# Designing a minibinder against CsrA

The target was the translational regulator CsrA from Enterobacterales.

Target sequence: MLLTISTVKRNPVMRGVVVHHEHRIGLIVIRDPEERFIVAKLLDIYEVERGDTVTGDFHTVGNTTLSNETSNQDIQVEIQSTDMTEEAAIDMIVKHRN

Starting binder sequence: SSEEELRQLKRNIDSFVALVQRYEREGSEDLKEEGKRVLRQLIRDVRAFKAAYGKKYPADVEEMIQILYDGAGVLRADEYQ

Here is the predicted structure of the unmutated complex.
């Protein structure tokens, strides 16, 4: 049986930095190493703040677990939007705030 | 008991509110950093209480979460400006 990485779809584990946390609505913005921005909703109360390093699959919309390496804890999130510019991510936060 | 844990958590939340209010009045960096340490522990405590209680935890817990979110906003305001 031939098993190749190219035929088994796996989402890569990526490392990113939290750049914003809108606490009242539980949304965070993550910047990945390619300067793409991700908006995620925290599914529980967590201490997640600007500058925290997070790892996980944040390129696929949906529920997932990320690792916050700064606080050494797993966080349950819903990835809501991926591959955004900073401006688009901020716009999304502002619209949910209002 | 879970009732005793809830009462203790409420007392700890009240103390946190007092600490944040004192920080608002005084602007002390020591109070800000103490507030952050207390907030971190309370976030853990609330999560642990929710997990132990399951899906029917008291509505008081949601009020506590909102208080902690408000406190985080006050204590970290300069980090997001």

All structures and changes in binding described here came from computation, not from measurement.

## Contacts around the target's Arg24 and Ile45

Step 1 applied Gly35→Ala/Gln66→Ser to the binder. Gly35, in helix 2, had no lasting contact with the target, while Gln66, in helix 3, grazed the target's Arg24. The pair was predicted to impair binding severely, leaving the starting design as the running best. The variant could not be placed reliably on the target, and the sparse original contacts did not explain so large a loss.

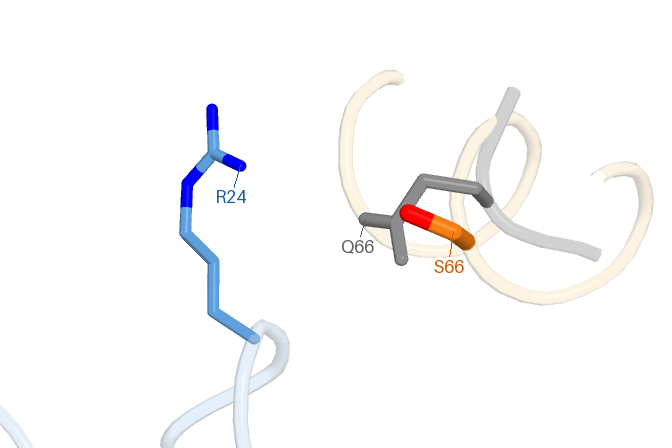
Binder Gln66→Ser beside target Arg24, with the old side chain in gray, the new one in orange and the target's residues in blue. The close-ups each come from a single predicted structure, whose polar contacts are dashed; only those that persist from model to model count as bonds in the text.

In step 2, Lys50→Arg/Tyr69→Leu replaced a helix 2 lysine that formed a salt bridge with the target's Asp44 and a helix 3 tyrosine that rested against its His23 and Ile45. The variant came out behind in the prediction and was dropped. No dependable bound structure emerged. Leucine may have lacked the reach to fill the tyrosine's place, although the bulkier charged group at position 50 could also have been responsible.

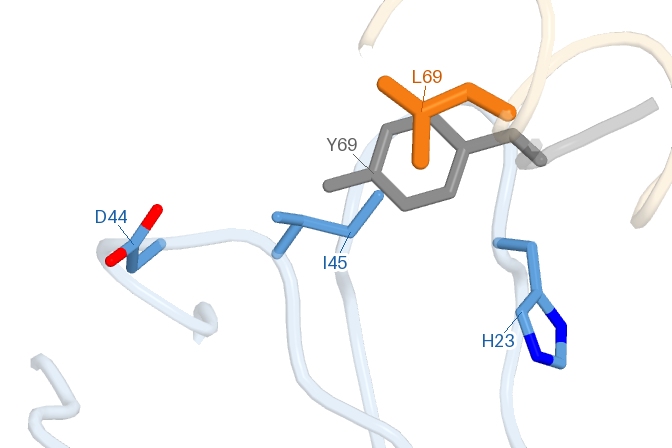
Binder Tyr69→Leu with target His23, Asp44 and Ile45.

## Helix 3 and the loop beyond it

Step 3 tried Asp70→Gln/Tyr80→Arg. The binder's Asp70, in helix 3, formed a salt bridge with target Arg24. Its loop residue Tyr80 lay against target His20, His21, His23 and Arg50, hydrogen-bonding to Glu49 and the Arg50 backbone. The prediction put this variant far behind, and it was discarded. Its position on the target was uncertain, but giving up a charge pair and a well-surrounded aromatic ring together was a plausible cause.

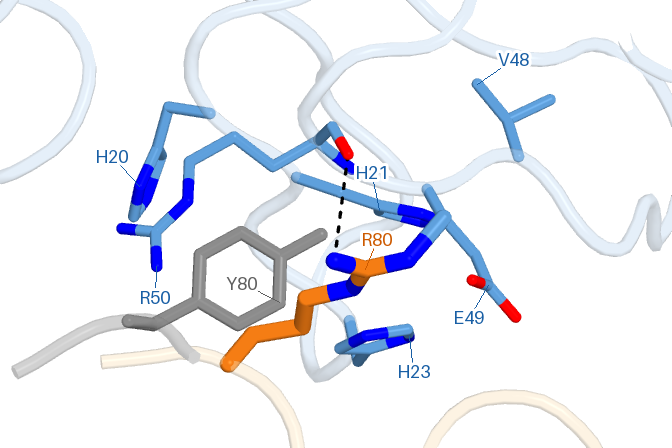
Binder Tyr80→Arg among target His20, His21, His23, Glu49 and Arg50.

Step 4, Asp70→Glu/Tyr80→Glu, altered the same salt-bridging aspartate and the same ring beside the target's histidines. Predicted binding was again greatly impaired, so the starting design stood. There was no trustworthy complex to inspect. Keeping a negative charge at binder position 70 was not enough, perhaps because the longer side chain fitted poorly or because glutamate was unwelcome at position 80, near target Glu49.

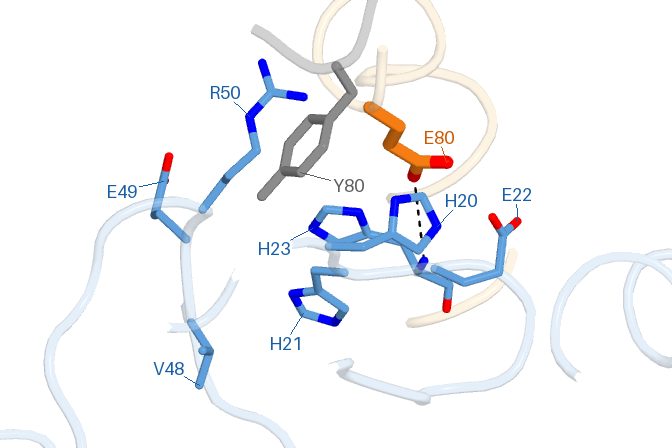
Binder Tyr80→Glu among target His20, His21, Glu22, His23, Glu49 and Arg50.

Step 5 introduced Lys10→Arg/Arg76→Tyr. Lys10, in helix 1, made no regular target contact, whereas Arg76, in helix 3, formed salt bridges with the target's Glu47 and Glu49. The pair was predicted to improve binding, and both substitutions entered the running best.

Tyr76 leaned on target His23 and hydrogen-bonded to Glu49. Elsewhere, binder Arg47 gained a salt bridge to target Asp44 and binder Tyr80 a hydrogen bond to target His23, while the losses included binder Arg40's salt bridge to target Glu47. A tyrosine can offer its ring to a histidine and its hydroxyl to a carboxylate at once. Since Arg10 stayed out of contact, Tyr76 was the likelier source of the gain, though it was not tested alone.

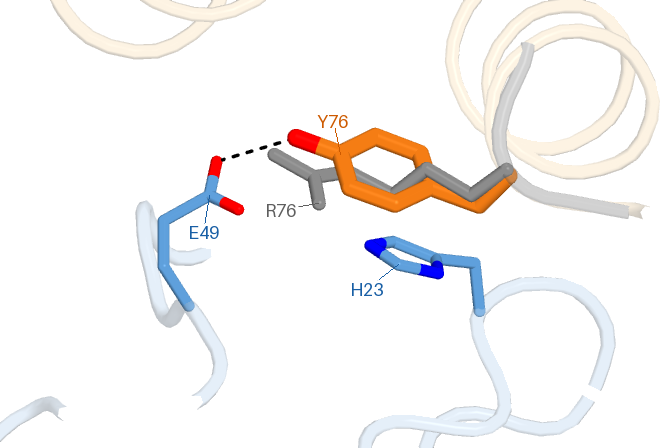
Binder Arg76→Tyr with target His23 and Glu49, the old binder superimposed on the new pose.

## Charge pairs across the interface

Step 6 made Arg40→His/Lys50→Asn in helix 2. In the running best, Arg40 lay along the target's Glu47 and paired with its Glu49, while Lys50 paired with its Asp44. The variant fell far behind in the prediction and was set aside. No binding arrangement could be assigned with confidence. Two positive side chains had become largely neutral, which probably reduced attraction to this acidic stretch of the target.

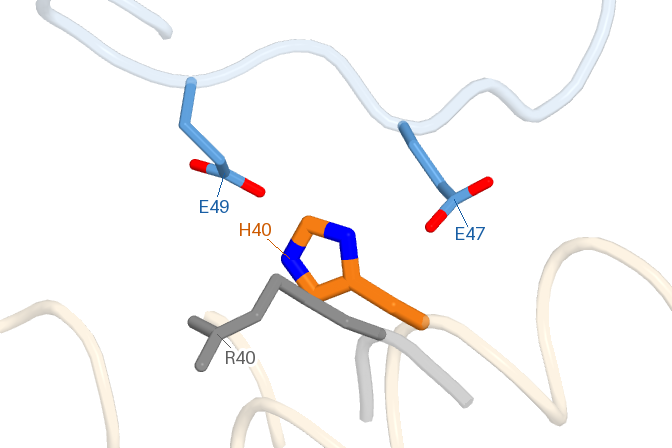
Binder Arg40→His with target Glu47 and Glu49.

Step 7, Arg40→Ala/Asp70→Glu, shortened the same partner of target Glu47 and Glu49 and lengthened an aspartate that now only brushed target Arg24. A large impairment of binding was predicted, and neither substitution was kept. The modelled complex was too uncertain to interpret. Loss of the charge at binder position 40 was one likely cause, but Glu70 had also featured in step 4 and could not be cleared.

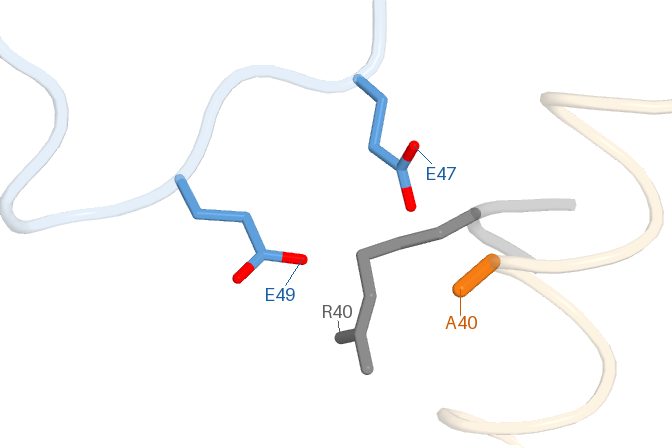
Binder Arg40→Ala with target Glu47 and Glu49.

## The target loops bearing His23 and Asp44

Step 8 placed Tyr69→Arg/Gly71→Gln in helix 3. Tyr69 was then touching the target's Ile45, and Gly71 had no consistent partner on the target. This variant came out far ahead in the prediction and became the running best.

Arg69 ran alongside target His23 and Arg24 and hydrogen-bonded to the backbone of Leu42 and Asp44. The binder's Gln66 and Tyr80 also gained hydrogen bonds, to the backbone of target Arg24 and His21 respectively. Arginine's length and hydrogen-bond donors probably let it link two target segments. Gln71 remained out of contact, but replacing a flexible glycine may have steadied the helix, so the credit could not be assigned to either alone.

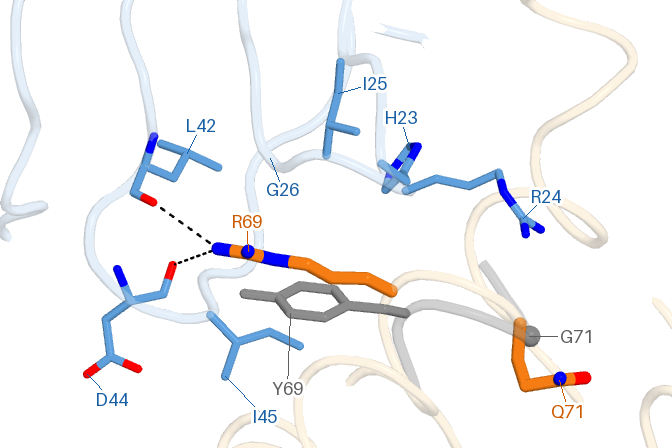
Binder Tyr69→Arg/Gly71→Gln with target His23, Arg24, Leu42, Asp44 and Ile45.

Step 9 tested Ile43→Trp/Arg44→Asn in helix 2. Ile43 nestled against the target's Ile45, Tyr46 and Glu47, and Arg44 formed a salt bridge with that same glutamate. The substitutions were predicted to impair binding greatly and were not retained. Trp43 touched target Asp44 and Ile45, hydrogen-bonding to the former, but no longer met Tyr46 or Glu47. Asn44 found no steady partner, and binder Arg40 switched its salt bridge from target Glu49 to Glu47. A poorly fitting ring, a lost charge or both may have been to blame.

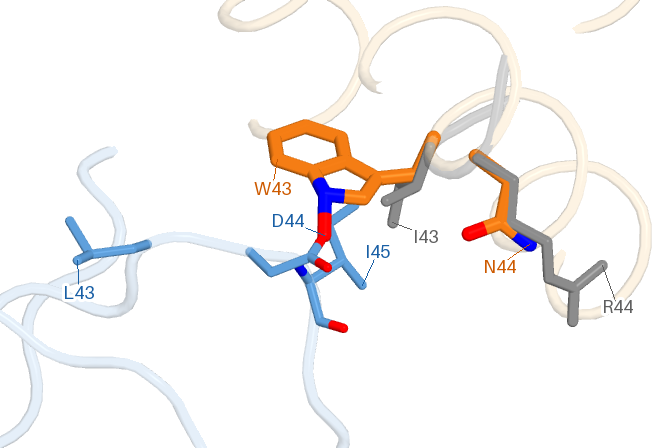
Binder Ile43→Trp/Arg44→Asn with target Leu43, Asp44 and Ile45, the old binder superimposed on the new pose.

In step 10, Val46→His/Ile65→Met changed two residues that met the target's Ile45 from helices 2 and 3. The prediction left the variant far behind, and the running best was unchanged. No reliable bound structure was obtained. Polar histidine was probably a poor neighbour for an aliphatic side chain, and flexible methionine may have fitted less snugly than isoleucine.

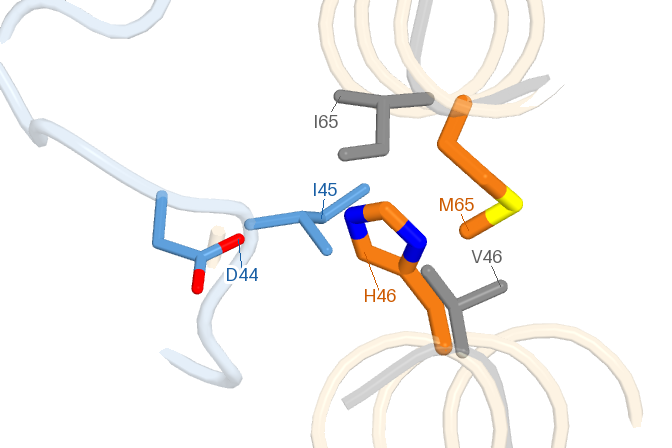
Binder Val46→His/Ile65→Met with target Asp44 and Ile45, the variant superimposed on the earlier design's pose.

## The target's histidine-rich segment

Step 11 brought Ala72→Gly/Gly73→Asn into helix 3, where Ala72 sat against target His23 and Gly73 just reached it. Predicted binding was essentially unchanged, so the running best stayed. Gly72 kept only a faint contact with that histidine, while Asn73 met target Arg24 and hydrogen-bonded to its backbone. Binder Tyr80, however, lost its hold on target His21. The gains and losses may simply have cancelled.

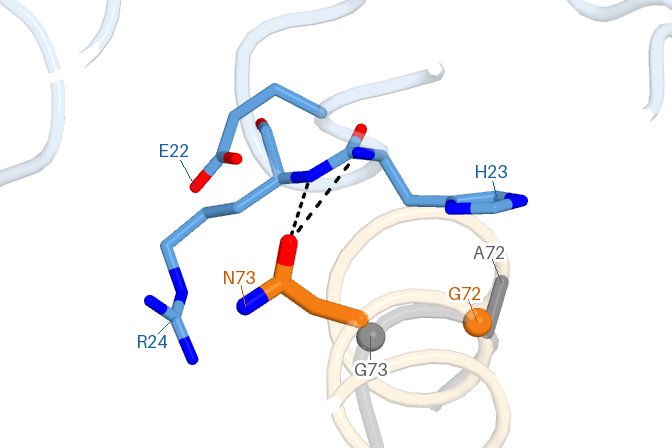
Binder Ala72→Gly/Gly73→Asn with target Glu22, His23 and Arg24.

Step 12 was Gln66→Met/Tyr80→Asn. Gln66 hydrogen-bonded to the backbone of target Arg24, while Tyr80 touched target His20 and His21 and bonded to the latter's backbone. The variant came out about level in the prediction and was not adopted. Met66 lost steady contact, but Asn80 preserved both the His20 contact and the His21 backbone bond. In this setting, neither the glutamine's hydrogen bond nor a ring at binder position 80 appeared essential.

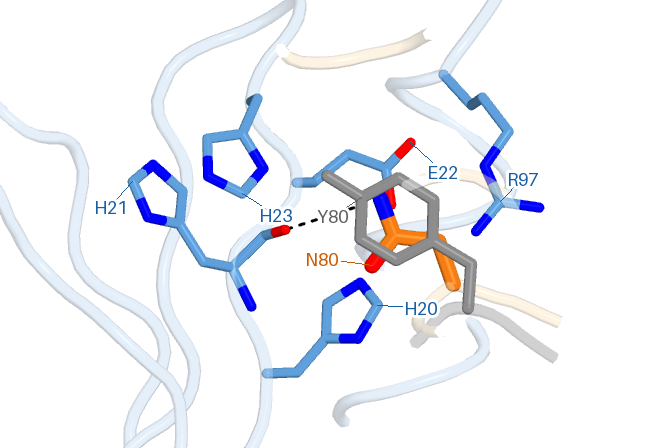
Binder Tyr80→Asn with target His20, His21, Glu22, His23 and Arg97.

## The surface around the target's Ile45

Step 13 combined Ile65→Trp/Arg69→Gln in helix 3. Ile65 rested on target Ile45, and Arg69 spanned from target His23 and Arg24 to the backbone of Leu42 and Asp44. Binding was predicted to be sharply impaired, and the pair was rejected. Trp65 still touched target Ile45, but Gln69 made only a hydrogen bond to the backbone of target His23. Binder Ile43 also lost contact with target Ile45 and Tyr46. The shorter, neutral glutamine apparently could not link the two segments, and tryptophan's bulk may have displaced Ile43.

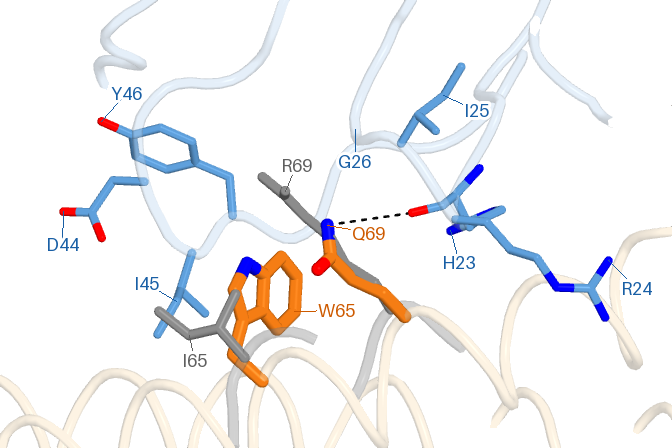
Binder Ile65→Trp/Arg69→Gln with target His23, Arg24, Asp44, Ile45 and Tyr46.

Step 14 applied Ile43→Thr/Arg47→His to helix 2. Ile43 covered the target's Ile45, Tyr46 and Glu47, while Arg47 lay across its Ile45 and Tyr46 and formed a salt bridge with its Asp44. This design came out far behind in the prediction and went no further. Thr43 reached only target Ile45. His47 touched target Asp44 and Tyr46 and hydrogen-bonded to Asp44 and the Ile45 backbone, but the salt bridge was gone, as was binder Arg40's bridge to target Glu49. The new hydrogen bonds probably could not repay the lost charge pairing and nonpolar contact.

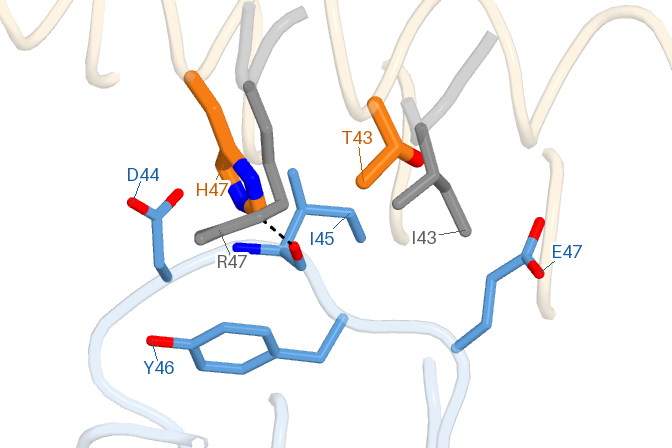
Binder Ile43→Thr/Arg47→His with target Asp44, Ile45, Tyr46 and Glu47.

## The binder's tail and basic side chains

Step 15 tried Glu79→Lys/Tyr80→Phe. Glu79, at the end of helix 3, hydrogen-bonded through its backbone to target Arg50, and Tyr80 engaged target His20 and His21. The prediction showed no appreciable change, and the running best was retained. Lys79 only skimmed target His20 and Arg97, while Phe80 settled against target His20, Ile90 and Ile93. Polar links from binder Arg40, Asp70 and Tyr76 were lost, and the new hydrophobic contact may have made up for them.

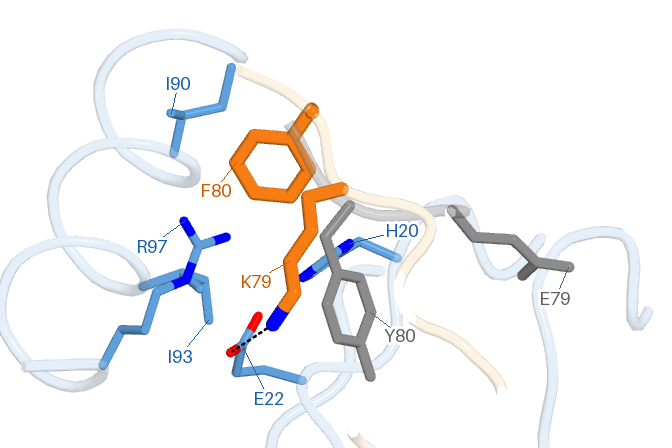
Binder Glu79→Lys/Tyr80→Phe with target His20, Ile90, Ile93 and Arg97, the old binder superimposed on the new pose.

Step 16, Arg40→Lys/Arg69→Lys, exchanged the arginine facing target Glu47 and Glu49 and the one linking target His23 and Arg24 to the Leu42 and Asp44 backbone. The variant drew roughly level in the prediction and was not carried forward. Lys40 reproduced the old contacts, salt bridge included, whereas Lys69 touched only target Arg24. Because the backbone bonds vanished at little predicted cost, a long, positive side chain at position 69 may have mattered more than those particular bonds.

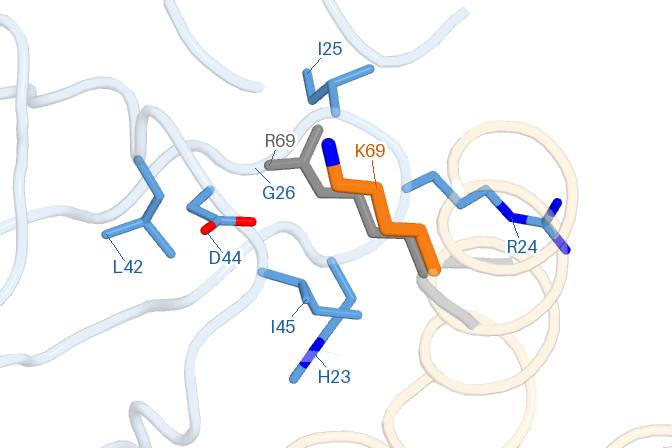
Binder Arg69→Lys with target His23, Arg24, Leu42, Asp44 and Ile45.

## The interface as a whole

The best design overall arose in step 8. It carried Lys10→Arg/Tyr69→Arg/Gly71→Gln/Arg76→Tyr and came out far ahead of the starting design in the prediction, with a confidently modelled interface.

Final binder sequence: SSEEELRQLRRNIDSFVALVQRYEREGSEDLKEEGKRVLRQLIRDVRAFKAAYGKKYPADVEEMIQILRDQAGVLYADEYQ

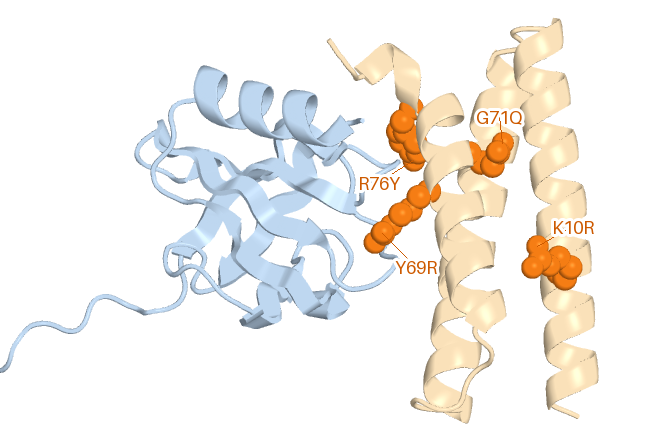
The whole final complex, with the target in pale blue, the binder in pale orange and the side chains that differ from the start as orange spheres.

The predictions favored a binder that surrounded the target's Ile45 with moderately sized aliphatic side chains: Ile43, Val46 and Ile65. Around these, they favored positive charges at binder positions 40, 44, 47 and 50, facing target Asp44, Glu47 and Glu49. On helix 3, they preferred arginine or lysine at position 69, beside target Arg24, and tyrosine at position 76, between target His23 and Glu49. Binder position 80, beside target His20, accepted the neutral residues tyrosine, phenylalanine and asparagine.

Every substitution was tested with a partner, so these preferences remained inferences. With that caution, the predictions argued against bulky or polar replacements around target Ile45, against neutralizing the basic face of helix 2, against shorter neutral residues at binder position 69, and against altering binder Asp70 while placing a charge at position 80.